# Shaping a nanobody around a phenylalanine and an acidic loop

A phenylalanine on a β-strand marks this site on the methylamine utilization protein of Ahtivirus sagseatwo, with a strongly acidic loop close by. The binder was a 119-residue nanobody, numbered here sequentially along its chain. All structures and binding effects below were computed, and none has been tested experimentally.

Target sequence: MMQSWKNTPKLQRYIKMDNVKILLLKNGGLTDYLIGRVTELDEEPSVFVEKCYKIQSEDMEPYPCYAKQRDLFLTSDSIFTIVEPNKAVLEMYLDKEKSEPTTE

Starting nanobody: QVQLQESGGGLVQAGGSLRLSCAASGTDLSGYILGWYRQAPGKQREWVAGISSRGTTTYADFVKGRFTISRDNAKNTVFLQMNSLKPEDTAVYYCNRHKRKSEPEGLPWGKGTQVTVSS

Predicted starting complex, target first:
């Protein structure tokens, strides 16, 4: 959509997208598909995830549900793998992230 | 010029409580993930607790609900409330930022604060 680009100063509205990742977790033999903004850390817990959603079929829901803050610290042994979202999934994530109400 | 100054340690009997504080100067801690670490004699420094910029907390397994990390960004300070202390908690305690893999270097460590738990 062209509207947001035209309404911003040239370099002030770059949307950071390269830290949005899909995480597959180990949880008792099931793999949950989570998506969020990932920061890798030098020590355990080695992965920090912000604004996390659980991917469900053709949608995504806030994860954890009912949490005031949806930031997660994950240890490396809790993660099966981390992958890049495809374009459609990334765009859906960014739309969901922008739609979130500001918390007090 | 960056300094991390830990305080609040001391000698306490098992089952007792201490509250540690860590103030930073020369850097702004807001926006960073902060942690508490400890080092017992002859052992490697180990992570104890972490807190995100938004207040989400995480703890090492050995804490088992006994410690609470918190932060006050206005005072540029991170805290560790330690309850139900055990002799095995005896160590020098340090604070620092969790270094992101994307960052070239972390902050220098402070001197730490000694916690000694007698049985």

In the starting model, the nanobody's CDR1 and CDR2 gathered around that phenylalanine, target F73, while CDR3 ran alongside target residues T39 to D42. Each variant was built on and compared with the reference, the leading design at that point, initially the starting nanobody.

## 1. T56->K/T58->I/K101->H

In CDR2, T56 touched target D71 and F73, and T58 touched F73. In CDR3, K101 shared a backbone hydrogen bond with target E40 and lay against D42. Predicted binding was far weaker. The variant could not be placed reliably, leaving the responsible substitution unknown.

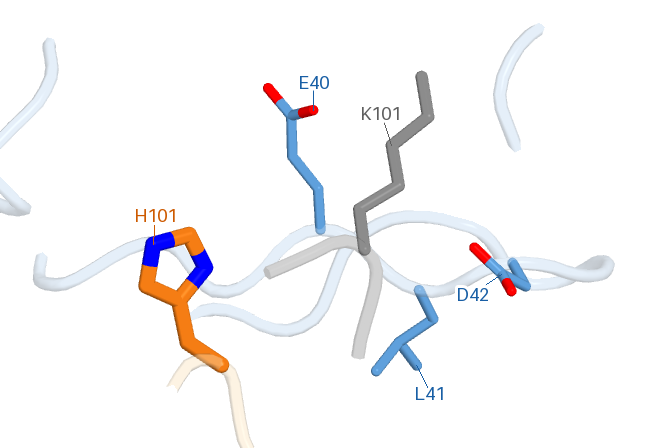
K101->H laid onto the earlier pose near target E40, L41 and D42, with the old side chain gray, the new one orange and target residues blue. Dashes in these pictures mark polar contacts in a single prediction; the text goes by what most predictions agree on, which may be fewer bonds.

## 2. I33->F/S52->I/T57->M

I33 in CDR1 contacted target L41, F48 and F73, S52 met the same two rings, and T57 only grazed F73. Computed binding fell steeply, and no dependable complex emerged. Larger side chains at 33 and 52 may have crowded the aromatic patch.

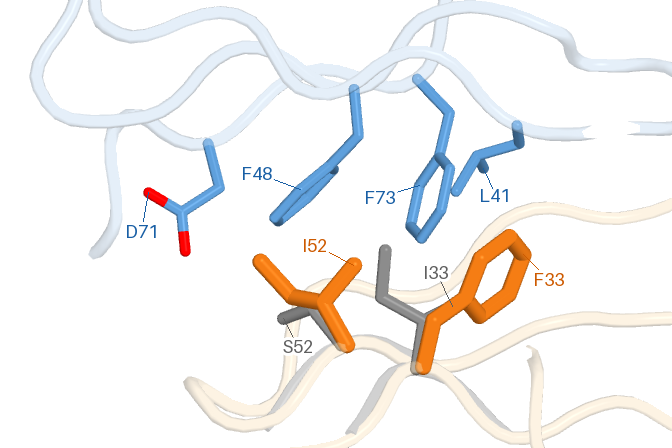
I33->F/S52->I laid onto the earlier pose beside target L41, F48, D71 and F73.

## 3. T58->I/R100->L

T58 rested against target F73, and R100 in CDR3 against target T39. The pair was predicted to be beneficial and became the reference. I58 reached target P45 as well as F73, L100 kept the T39 contact, and binder R54 gained a hydrogen bond to target Q69. Isoleucine plausibly suited those two nonpolar rings better than threonine, although its contribution was not isolated.

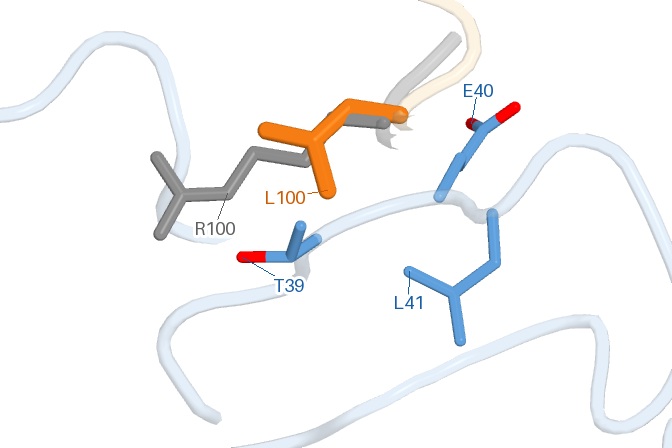
R100->L beside target T39, E40 and L41.

## 4. R54->K/T56->I/I58->D

In the new reference, R54 hydrogen-bonded to target Q69, T56 hydrogen-bonded to target D71 while touching F73, and I58 spanned P45 and F73. These substitutions were predicted to impair binding severely. The pose was uncertain, but losing the hydroxyl at 56 and placing a charge against nonpolar rings are both plausible costs.

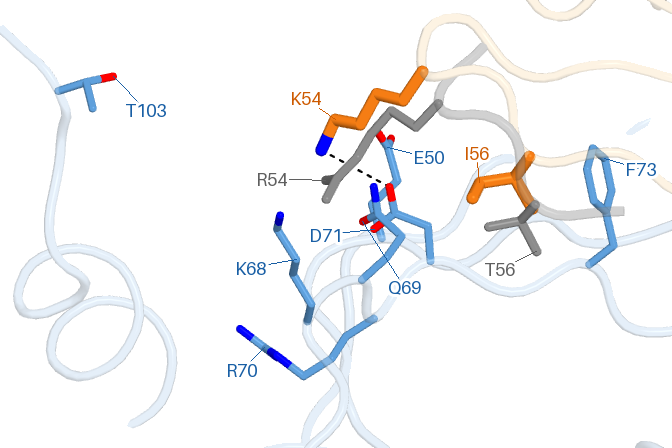
R54->K/T56->I with target residues including Q69, D71 and F73.

## 5. S52->F/T56->W/K99->W

S52 and T56 both hydrogen-bonded to target D71 beside F73, while K99 in CDR3 formed a salt bridge and a backbone hydrogen bond with target D42. Predicted binding was much weaker, with no trustworthy docking. The aromatic replacements probably added too much bulk while removing polar partners for both aspartates.

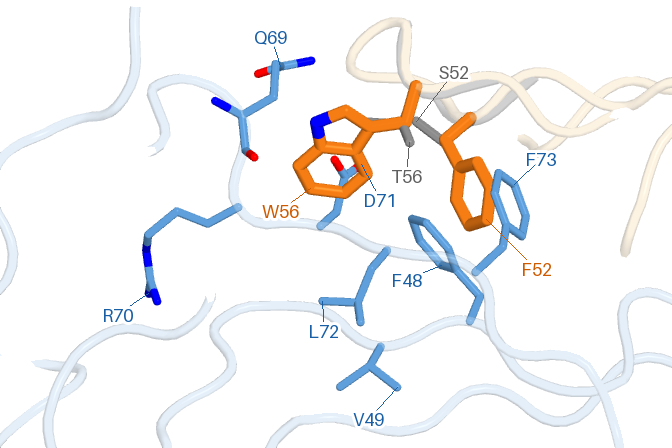
S52->F/T56->W laid onto the earlier pose near target F48, D71 and F73.

## 6. G55->A/I58->L

G55 in CDR2 had no persistent target contact, whereas I58 lay on target P45 and F73. Computed binding went down, and the reference stood. L58 touched the same residues, but binder S52 and T56 lost their hydrogen bonds to target D71, which formed a salt bridge with R54 instead. Either substitution may have shifted CDR2.

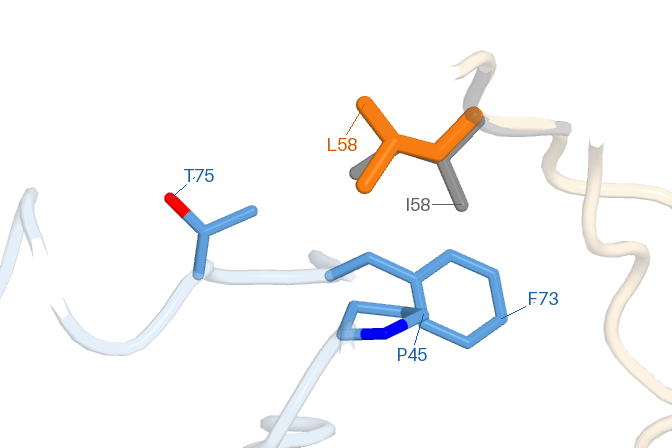
I58->L beside target P45, F73 and T75, with the old binder laid onto the new pose.

## 7. I51->T/S52->R/I58->S

I51 merely brushed target F73, S52 met target F48, F73 and D71, and I58 covered P45 and F73. The combination was predicted to be strongly deleterious and gave no reliable pose. Arginine may have been too long for position 52, and serine would offer little nonpolar surface at 58.

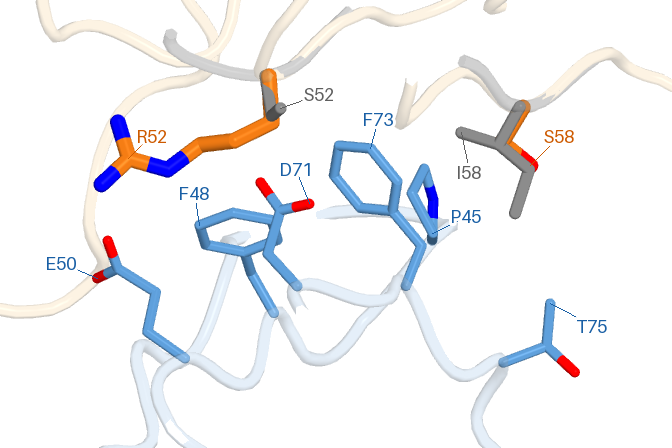
S52->R/I58->S laid onto the earlier pose near target P45, F48, D71 and F73.

## 8. H98->L/L100->R/L107->F

Within CDR3, H98 touched target L41, E43 and P45, L100 touched T39, and L107 made no lasting contact. Predicted binding was stronger, making this variant the reference. L98 contacted just L41 and P45, a natural match for an aliphatic side chain. R100 retained T39, binder K101 gained a salt bridge to target E40, and R54 lost its hydrogen bond to Q69. Any of the substitutions could have contributed, with F107 presumably able to act only indirectly.

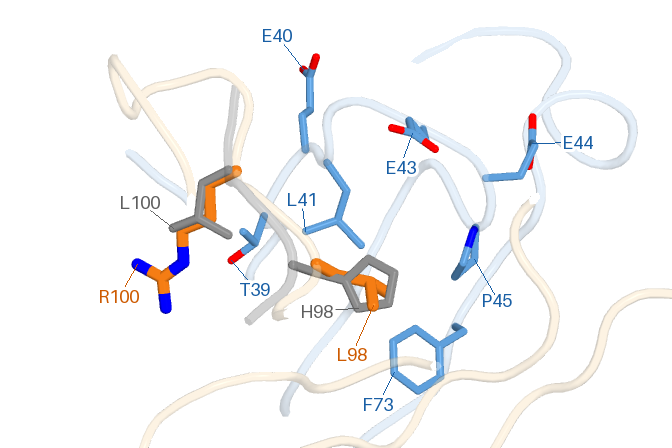
H98->L/L100->R with target residues including T39, L41, E43 and P45.

## 9. T57->I/K99->F/K101->H

T57 sat at the edge of target F73, while K99 and K101 formed salt bridges with target D42 and E40, respectively. Computed binding dropped sharply. Both backbone hydrogen bonds survived, H101 hydrogen-bonded to D42, and I57 remained peripheral, but the salt bridges were gone. Backbone pairing probably needed support from positive side chains on this acidic stretch.

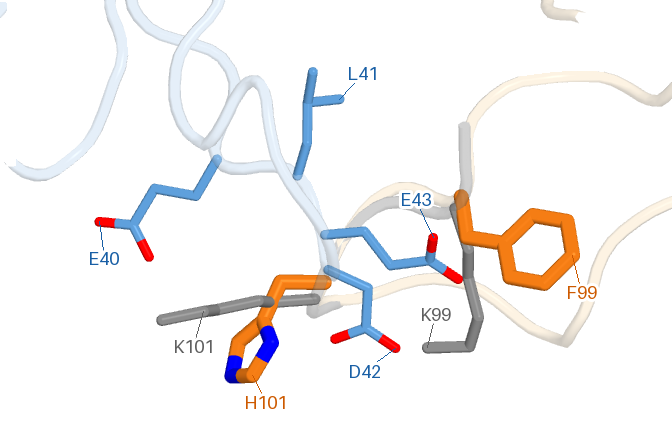
K99->F/K101->H beside target E40, L41, D42 and E43.

## 10. I51->L/R54->K/R100->P

I51 made only glancing contact with target F73, R54 leaned on target D71, and R100 on T39. The variant was predicted to improve binding and was carried forward as the reference. L51 and K54 were marginal to the interface, P100 kept T39, and binder K101 lost its salt bridge to E40. These contacts do not explain the gain, though proline may have stiffened CDR3 between the residues that pair with the target backbone.

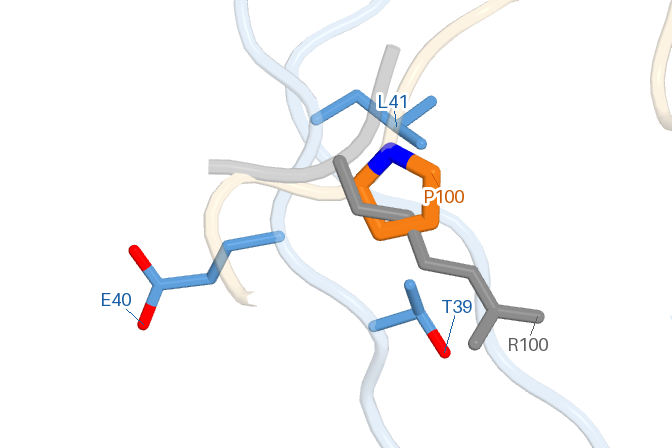
R100->P next to target T39, E40 and L41.

## 11. D28->T/L51->I/K54->R

D28 in CDR1 had no consistent target partner, and L51 and K54 only skimmed target F73 and D71, respectively. The substitutions were predicted to be neutral, so the reference stayed. R54 contacted D71 and hydrogen-bonded to target Q69 and T103 without evident benefit. Since reverting 51 and 54 changed little, P100 seems the likeliest source of the preceding gain, unless T28 masked a loss.

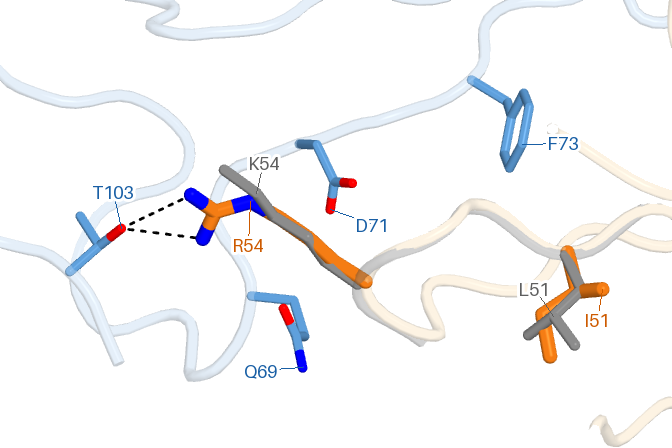
L51->I/K54->R with target Q69, D71, F73 and T103.

## 12. T56->S/L98->R/K101->I

T56 engaged target D71 and F73, L98 lay against L41 and P45, and K101 ran along E40, L41 and D42. Predicted binding weakened greatly. S56 still bonded to D71 but left F73, R98 hydrogen-bonded to the target backbone from E43 to P45, and I101 retained only E40. The new polar bonds apparently could not replace the lost side-chain contacts.

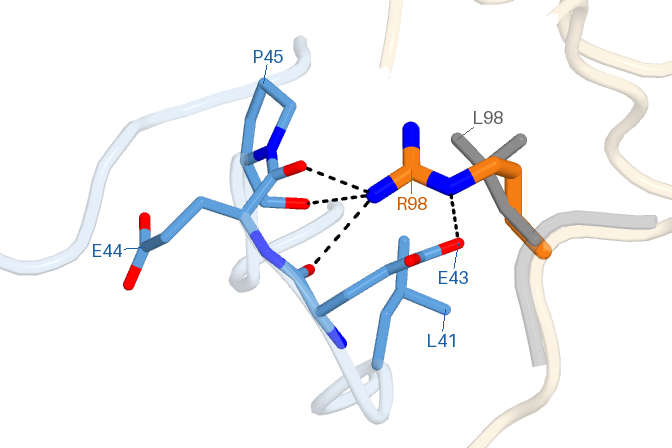
L98->R near target L41, E43, E44 and P45, with the old binder laid onto the new pose.

## 13. T56->Y/K99->V/K101->R

T56 hydrogen-bonded to target D71, K99 was salt-bridged to D42, and K101 followed E40 to D42. This set was predicted to be highly deleterious, and its placement was unreliable. Tyrosine may have been too large at 56, and valine could not supply the charge at 99.

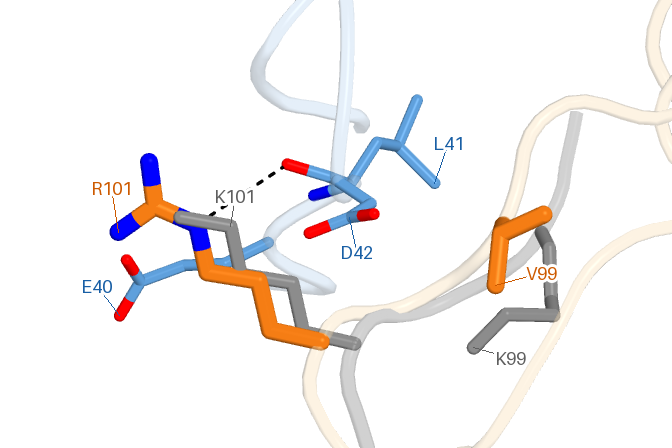
K99->V/K101->R beside target E40, L41 and D42.

## 14. I33->V/G50->F/L98->F

I33 contacted target F48 and F73, G50 in CDR2 lay just within reach of F73, and L98 met L41 and P45. Computed binding went far down. V33 kept its partners, F50 reached P45 and F73, and F98 exchanged P45 for F48, while binder K99 lay less closely against D42. The added rings may have overfilled the interface and nudged CDR3 aside.

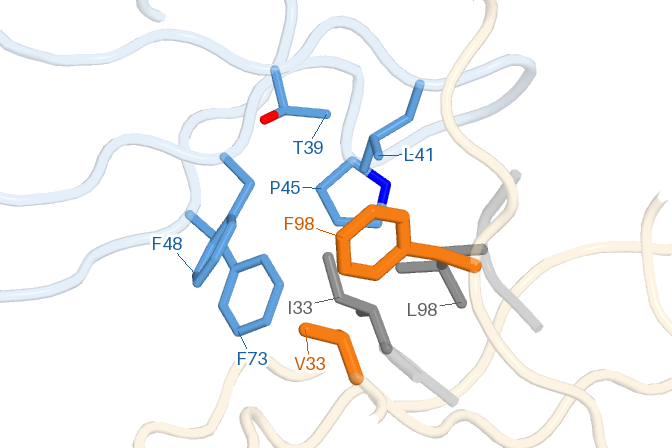
I33->V/L98->F with target residues including L41, P45, F48 and F73.

## 15. P100->N/K101->S

P100 touched target T39, and K101 extended along E40, L41 and D42. Together these substitutions were predicted to impair binding markedly. N100 still met T39, but S101 kept only its backbone hydrogen bond to E40. Lost length and charge at 101, perhaps with a looser loop, could account for the decline.

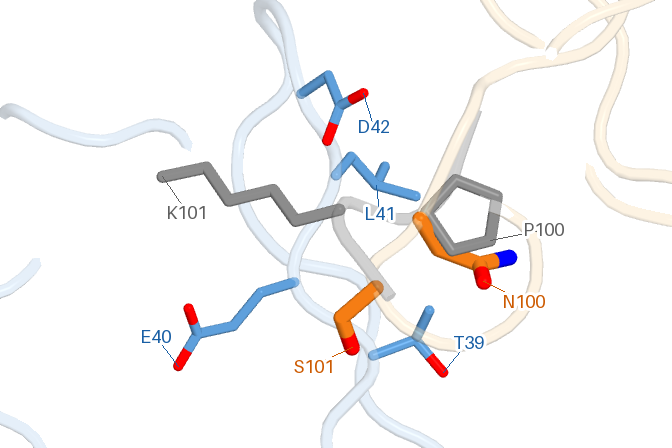
P100->N/K101->S alongside target T39 to D42.

## 16. S52->N/I58->V/K101->R

S52 met target F48, F73 and D71, I58 bridged P45 and F73, and K101 lined E40 to D42. Predicted binding was far weaker. N52 preserved its contacts, but V58 no longer reached P45, and binder T56 lost its hydrogen bond to D71. R101 gave up D42 while gaining a salt bridge to E40, and K54 gained one to D71. Close fit seemed to matter more than extra charge pairs.

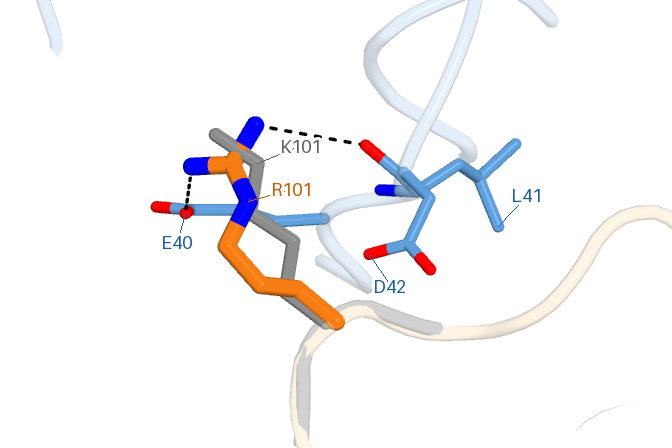
K101->R near target E40, L41 and D42.

## 17. L98->S/K101->L

L98 sat against target L41 and P45, and K101 against E40, L41 and D42. The pair was predicted to be deleterious. S98 lost P45, and binder K99 lost its salt bridge to D42. L101 preserved lysine's contacts, which may explain why the decline was milder than in other variants altering 101.

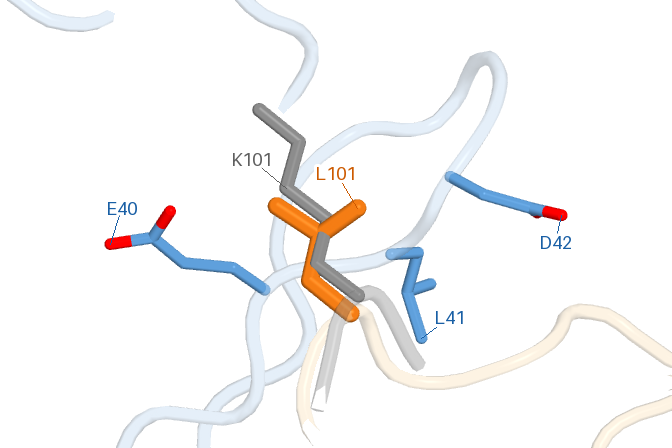
K101->L near target E40, L41 and D42.

## 18. L98->E/K99->R/P100->V

L98 contacted target L41 and P45, K99 paired with D42, and P100 touched T39. Computed binding fell a long way. V100 kept T39 and R99 formed salt bridges to D42 and E43, but E98 only grazed L41, E44 and P45. A carboxylate at 98 probably sacrificed nonpolar contact and was repelled by the acidic loop.

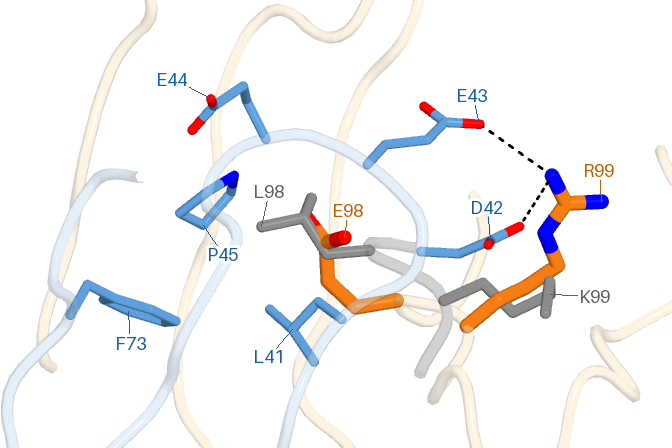
L98->E/K99->R with target residues including L41 to P45.

## What this target wants from a binder

Variant 10 was the best design overall, differing from the start by I51->L/R54->K/T58->I/H98->L/R100->P/L107->F. Its predicted binding was far stronger than the starting nanobody's, with moderate confidence in the modeled interface.

Final nanobody: QVQLQESGGGLVQAGGSLRLSCAASGTDLSGYILGWYRQAPGKQREWVAGLSSKGTTIYADFVKGRFTISRDNAKNTVFLQMNSLKPEDTAVYYCNRLKPKSEPEGFPWGKGTQVTVSS

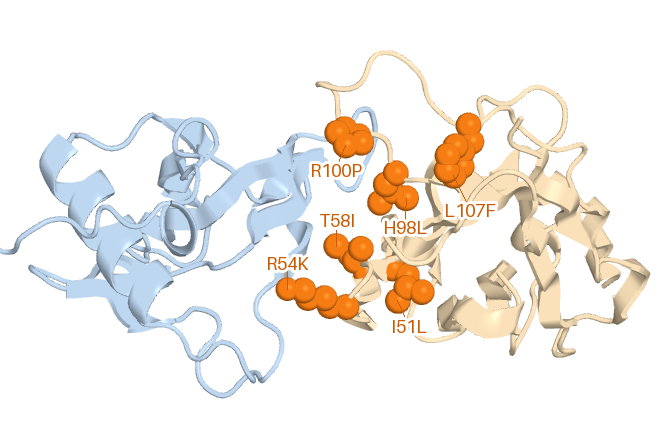
The whole final complex, with the target pale blue, the binder pale orange and side chains that differ from the start as orange spheres.

Because substitutions always came in groups, individual preferences remain inferences. Over the target's nonpolar patch, the predictions favor medium aliphatic side chains: binder I33 against F48 and F73, I58 across P45 and F73, and L98 against L41 and P45. Beside these, they favor small hydroxyl-bearing residues, S52 and T56, that touch F73 while hydrogen-bonding to target D71.

Along the acidic stretch, they favor CDR3 backbone pairing with target E40 and D42, with K99 supplying a salt bridge, K101 a long contact surface and P100 a possible brace next to T39. In the binder framework, W47 covered target E44 and P45, and R45 paired with E43. Binder D61 lay near the like-charged target D77, an untested liability. Positions 51 and 54 appeared tolerant of conservative changes.

The predictions argue against added bulk around target F73, charged or small polar residues at binder positions 58 and 98, and replacing either lysine at 99 or 101. They favor keeping the close fit over trading it for additional hydrogen bonds or salt bridges.